User: What is the target, and where does the binder sit on it?

Advisor: It is a bacterial DUF7832 domain-containing protein, possibly just one domain of it. The site combines helices, a short strand and loops, and the binder is a 73-residue minibinder. All structures and outcomes here are computed predictions, untested by experiment.

User: Here is the target: MASIDRMDWHYGGDFPENLPPVNGGTHIGMYLTWIIHNDLIGQLHLDDSFDDIQKVKLRQKTGRDFLIEQCDEKFWDEDLSNEGLEFTKYYYEGESIGNFRNYIDDYCEILGKNVESLYQIDNTWENYEKLSPMLDYRFSEWKNKK

And the starting binder, our first reference: SDEEERREAAELAAGLREKLRRVRRAIEEGDGELREELEELRDALREMINVYALNRGRLSEALRERIRRILAR

Backbone model:
């Protein structure tokens, strides 16, 4: 059981004094939204959380809500399909080298220009729409290198 | 200073990666008792990297101290 990321690593650490703890999960939640929209979520959730997956696909629920409510605020290897996990090891857990940026560096570059803290980035579909084309690009890039 | 903090973060990350590599190798060679240590090291490295990135290159003293203790074992 290996953690990819966890909300309590953020809000339980060096976290802005006046931000709500849920803000520690926005970057994780947006990644999970993309995972769900691209059918990379794992069998555990297809079996036990299918209705919630459909709500995320319909934009009735955010990936941050899914992280909190279905994943107990923890993002684990077992949350992903095999392909989702391989991509996540490459992109989320990878190092930014040369022209390649890992997930959190893309998140920061795309959404972080006008905020004092990256934890201030709002959990909105507008922000997701700014982020998702880069995730699409990184996924396509990764698939072409296989 | 900011430069000193970045240098220490890089050294801590390098230490965790080196120890993680050695523990993985020991497990591959049959020392399966080290699996809990592997998970702890992986979680510590992941926590450090993700928190460092979200805090624009800063780590709390508490997290740095905890990582130093893990490396000293």
């Amino acid at each position: 059981m290996a953690s990819i990321d966890r909300m309590d690593w953020h809000y339980g650490g060096d976290f802005p004094e006046n931000l709500p703890p849920v803000n520690g999960g926005t970057h994780i939640g947006m990644y999970l939204t993309w995972i769900i929209h691209n059918d990379l979520i794992g069998q555990l959730h297809l079996d036990d959380s299918f209705d919630d997956i459909q709500k995320v696909k319909l934009r009735q629920k955010t990936g941050r809500d899914f992280l909190i409510e279905q994943c107990d605020e923890k993002f684990w290897d077992e949350d992903l399909s095999n392909e989702g996990l391989e991509f996540t090891k490459y992109y989320y857990e990878g190092e930014s080298i040369g022209n390649f940026r890992n997930y959190i560096d893309d998140y920061c570059e795309i959404l972080g220009k006008n905020v004092e803290s990256l934890y201030q980035i709002d959990n909105t579909w507008e922000n997701y729409e700014k982020l998702s084309p880069m995730l699409d690009y990184r996924f396509s890039e990764w698939k072409n290198k296989k | 200073s900011d430069e000193e903090e970045r240098r220490e973060a890089a050294e801590l990350a390098a230490g965790l990666r080196e120890k993680l590599r050695r523990v993985r190798r020991a497990i591959e060679e049959g020392d399966g008792e080290l699996r809990e240590e592997l998970e702890e090291l992986r979680d510590a490295l992941r926590e450090m990297i993700n928190v460092y990135a979200l805090n624009r290159g800063r780590l709390s003293e508490a997290l740095r101290e905890r990582i130093r203790r893990i490396l000293a074992r």

Each trial mutates the reference binder. Do leucine in place of Arg42 and aspartate in place of Glu47 sacrifice predicted binding strength?

Advisor: Yes, a great deal. Both sit in helix 2, where Arg42 forms salt bridges with the target's Asp77 and Glu93, and Glu47 rests against its Trp9. Neither replacement holds a lasting contact, plausibly because leucine lacks the charge and aspartate the reach.

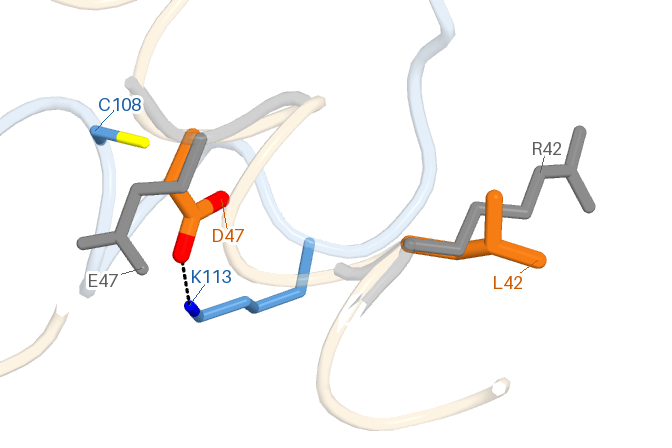
Leucine in place of Arg42 and aspartate in place of Glu47 (old binder overlaid on the new pose), with old side chains gray, new ones orange, and target Cys108 and Lys113 blue. These views use one predicted model apiece and draw its polar contacts as dashes; only those that persist from model to model count as bonds in the text.

User: Would one expect weaker binding with isoleucine in place of Leu54 and phenylalanine in place of Arg56?

Advisor: Yes, weaker binding is predicted. Leu54, in helix 2, nestles among the target's His10, His27, Ile104, Leu118 and Tyr119; isoleucine loses Ile104. In the following loop, Arg56 donates hydrogen bonds to the target backbone at Gly112 and Val115, which phenylalanine cannot do.

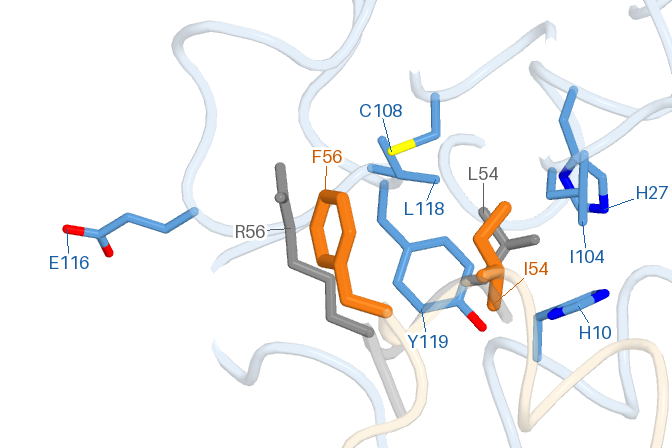
Isoleucine in place of Leu54 and phenylalanine in place of Arg56, with target Ile104, Cys108 and Leu118.

User: What would you expect leucine in place of Glu39 and serine in place of Glu47 to do to binding?

Advisor: Probably nothing. Glu39, in helix 2, only grazes the target's Met1, and leucine finds no stable partner. Serine still meets the target's Trp9, suggesting that position 47 needs neither charge nor length. The reference stays.

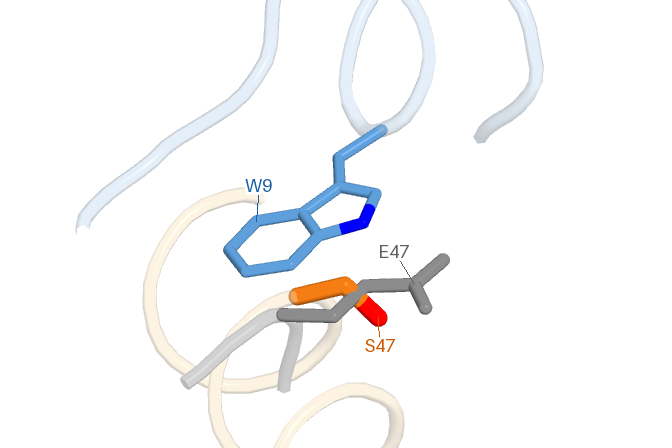
Serine in place of Glu47, with target Trp9.

User: In what direction, if any, would lysine in place of both Arg17 and Arg56 move predicted binding?

Advisor: Upward. Lys56 keeps the hydrogen bonds to the target backbone and adds contact with target Cys108, Glu116 and Ser117. In helix 1, Lys17 gives up arginine's salt bridge to target Glu95. A snugger fit at 56 may explain the gain, though neither mutation is tested alone. Both enter the reference.

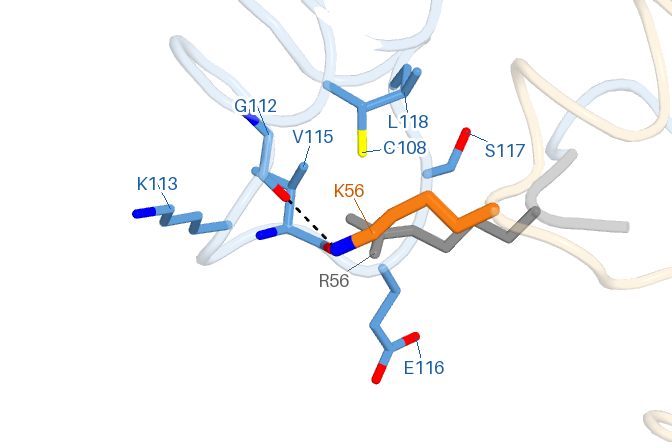
Lysine in place of Arg56, with target Cys108, Gly112, Val115 and Glu116.

User: Do glutamate in place of Arg24 and phenylalanine in place of Leu54 sacrifice predicted strength?

Advisor: Yes, heavily. Arg24, in helix 1, hydrogen-bonds to the backbone of target Glu93; glutamate instead brings a negative charge near target Glu95, probably repelling it. Phe54 keeps leucine's partners, but the binder's Asn55 loses target Tyr119, hinting that the ring disturbs its surroundings.

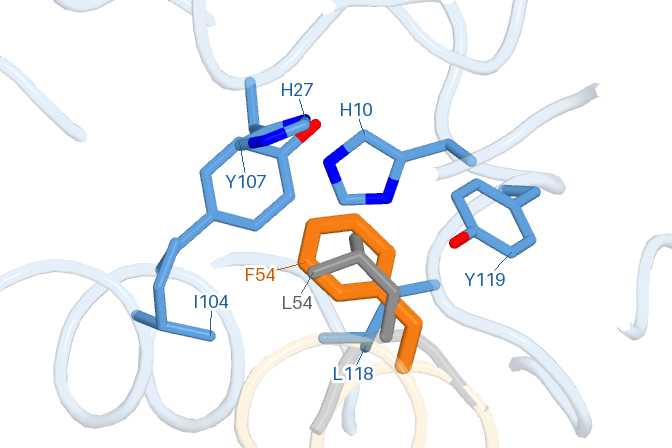
Phenylalanine in place of Leu54, with target His10, His27 and Tyr119.

User: Would one expect poorer binding with tryptophan in place of both Glu47 and Leu54?

Advisor: Yes, far poorer binding is predicted. The binder is no longer placed reliably, so its new contacts are unknown. These large rings may crowd the target's Trp9 and the pocket that holds Leu54.

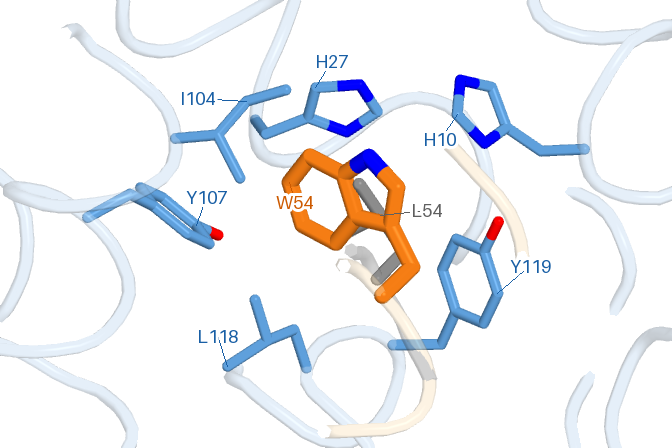
Tryptophan in place of Leu54, with target His10, His27 and Leu118.

User: What would you expect from glycine in place of Asn55 and aspartate in place of Ser60?

Advisor: Much weaker binding is predicted, with no trustworthy pose. Asn55, ending helix 2, and Ser60, in the loop, both hydrogen-bond to the target's Asp14. Glycine removes a side chain and may loosen the helix, while aspartate could repel Asp14.

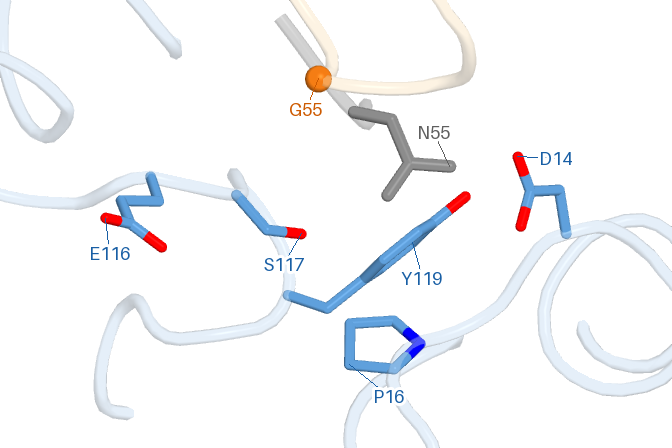
Glycine in place of Asn55, with target Asp14 and Tyr119.

User: Which way would histidine in place of Leu59 and methionine in place of Ser60 move predicted binding?

Advisor: Downward. Loop position 59 only brushes the target's Asp14 with either side chain. Methionine lies against Asp14 but loses serine's hydrogen bonds, suggesting that this acid prefers a small polar partner.

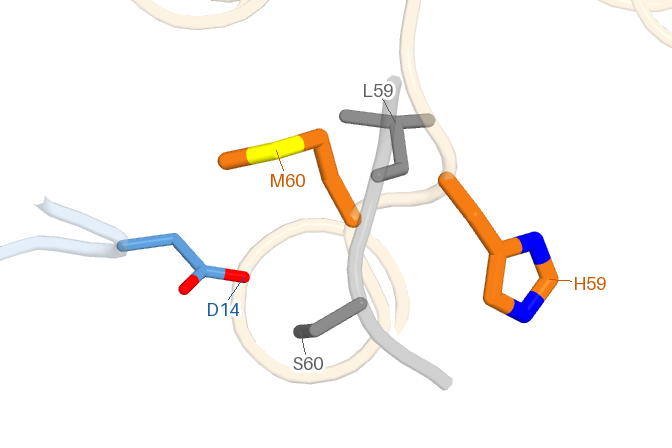
Histidine in place of Leu59 and methionine in place of Ser60, with target Asp14.

User: Do lysine in place of Arg46 and proline in place of Leu54 sacrifice predicted strength?

Advisor: Yes, a lot. In helix 2, Lys46 keeps arginine's salt bridge to target Glu93 but loses target Ile4. Pro54 no longer reaches the target's His10, His27 or Ile104, so it probably underfills the pocket and may distort the helix.

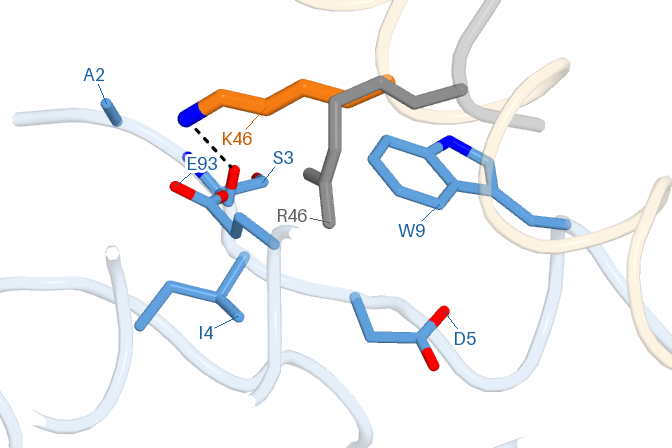
Lysine in place of Arg46, with target Ser3, Ile4, Trp9 and Glu93.

User: Would one expect weaker binding with tyrosine in place of Ala53 and phenylalanine in place of Leu54?

Advisor: Yes, much weaker binding is predicted. In helix 2, Tyr53 leans on target Ile104, which alanine only skims, and Phe54 retains leucine's partners. However, the binder's Asn55 loses target Tyr119, and its Lys56 loses target Cys108 and Ser117. The added bulk may unseat these neighbours.

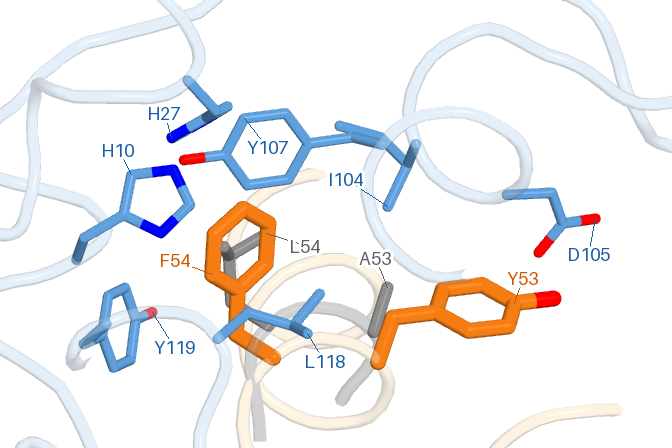
Tyrosine in place of Ala53 and phenylalanine in place of Leu54, with target Ile104 and Tyr119.

User: What would you expect valine in place of Arg46 and phenylalanine in place of Lys56 to do?

Advisor: They are predicted to weaken binding. Valine keeps only target Trp9, giving up the salt bridge to Glu93 and hydrogen bonds to the backbone of Ser3 and Ile4. Phe56 covers the target loop but forfeits the bonds to Gly112 and Val115. Nonpolar contact seems a poor substitute for these polar links.

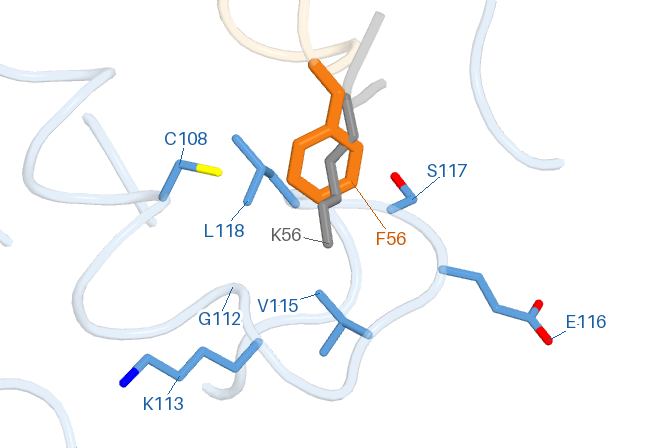
Phenylalanine in place of Lys56, with target Gly112, Val115 and Leu118.

User: In what direction would lysine in place of Arg46 and tyrosine in place of Asn50 move predicted binding?

Advisor: Upward. Here Lys46 preserves arginine's contacts. Asn50, in helix 2, only skims the target in the reference, whereas tyrosine settles against target Asp5, Trp9, Tyr92 and Ile104 and hydrogen-bonds to the Ile4 backbone. A ring with a polar tip plausibly suits this mixed surface, although its effect is not isolated. Both mutations join the reference.

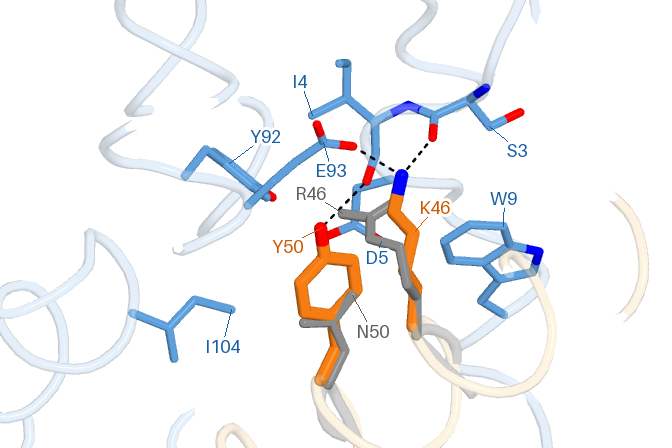
Lysine in place of Arg46 and tyrosine in place of Asn50, with target Ile4, Trp9, Tyr92 and Glu93.

User: Do histidine in place of Lys56 and valine in place of Leu59 sacrifice predicted strength?

Advisor: Yes, severely. Histidine keeps the hydrogen bond to target Val115 but loses Gly112 and Cys108, perhaps for lack of reach. Val59 remains marginal beside target Asp14, while the binder's Leu54 loses target His10. The contacts only partly explain so large a drop.

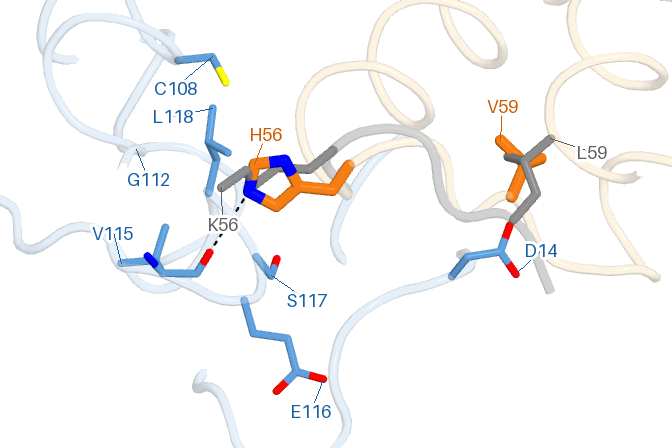
Histidine in place of Lys56 and valine in place of Leu59, with target Asp14, Gly112 and Val115.

User: Would one expect poorer binding with phenylalanine in place of both Tyr50 and Leu54?

Advisor: Yes, poorer binding is predicted. Lacking the hydroxyl, Phe50 loses the hydrogen bond to target Ile4 and the contact with Tyr92, though it gains His10. Phe54 again keeps leucine's partners while the binder's Asn55 loses target Tyr119. Either mutation could be responsible.

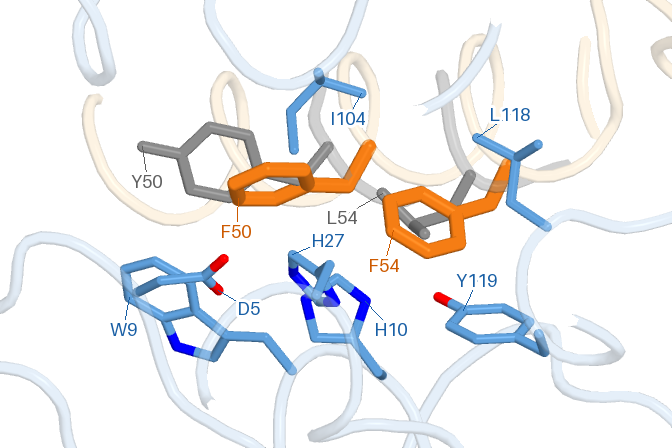
Phenylalanine in place of Tyr50 and Leu54, with target Trp9, His10 and Ile104.

User: What would you expect from glutamine in place of Leu54 and isoleucine in place of Leu63?

Advisor: Far weaker binding is predicted, and the binder's position becomes uncertain. Glutamine's polar amide may be unwelcome where leucine meets the target's Ile104 and Leu118. Leu63, in helix 3, rests against target Asp14, and isoleucine's share of the loss is unknown.

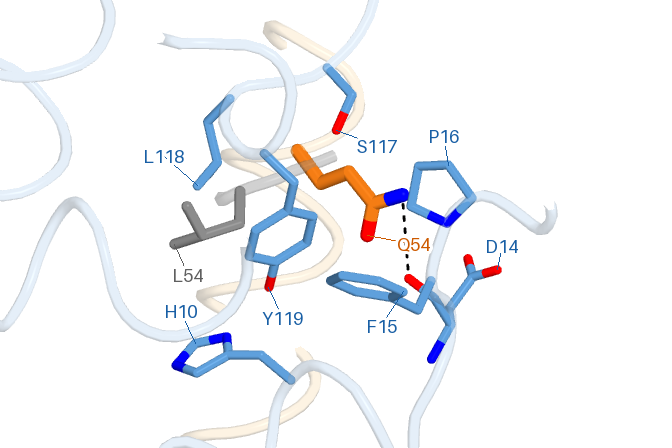
Glutamine in place of Leu54, with target His10, Leu118 and Tyr119.

User: Which way would lysine in place of Ala53 and proline in place of Leu54 move predicted binding?

Advisor: Sharply downward. Lys53 keeps target Ile104 and adds a salt bridge to Asp105, but Pro54 again loses the target's His10, His27 and Ile104. The binder's Tyr50 also loses its hydrogen bond. The new charge pair apparently cannot offset a half-empty pocket.

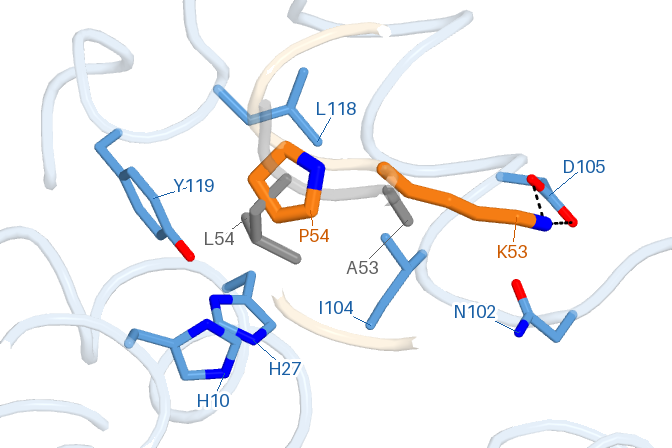
Lysine in place of Ala53 and proline in place of Leu54, with target His27, Ile104 and Asp105.

User: Which design comes out best overall?

Advisor: The one with lysine in place of Arg17, Arg46 and Arg56, and tyrosine in place of Asn50. It is predicted to bind far better than the starting binder, with a confidently modelled interface.

Its sequence is: SDEEERREAAELAAGLKEKLRRVRRAIEEGDGELREELEELRDALKEMIYVYALNKGRLSEALRERIRRILAR

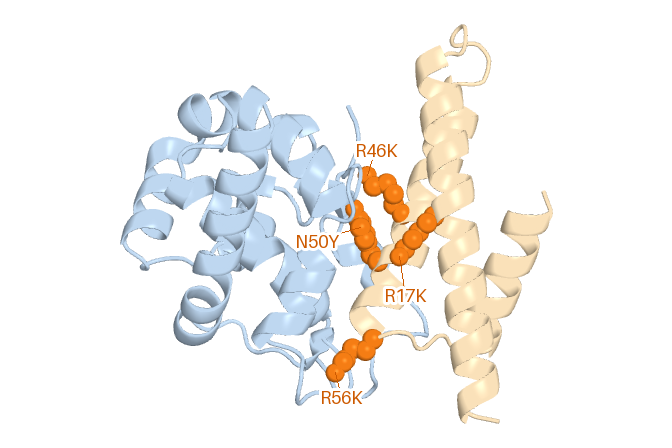
The final complex, with the target pale blue, the binder pale orange and the changed side chains as orange spheres.

User: What does this target want from a binder?

Advisor: The predictions favor an interface built on helix 2 and the following loop, though paired mutations make each position's role an inference. At its centre they favor leucine at 54, among the target's His10, His27, Ile104, Leu118 and Tyr119. Every trial replacing it fares worse, whether with isoleucine, an aromatic ring, glutamine or proline.

They also favor tyrosine at 50, combining ring contact with a hydrogen bond to target Ile4, and long, positive side chains at 46, for target Glu93, and at 56, where lysine reaches the backbone of target Gly112 and Val115. Asn55 and Ser60 supply hydrogen bonds to target Asp14, and Arg24 and Arg42 seem worth keeping near the target's acids. Positions 39 and 47 tolerate some change.

The predictions argue against bulky rings at 53 and 54, nonpolar replacements for the hydrogen-bonding residues, and negative charges facing the target's Asp14 or Glu95.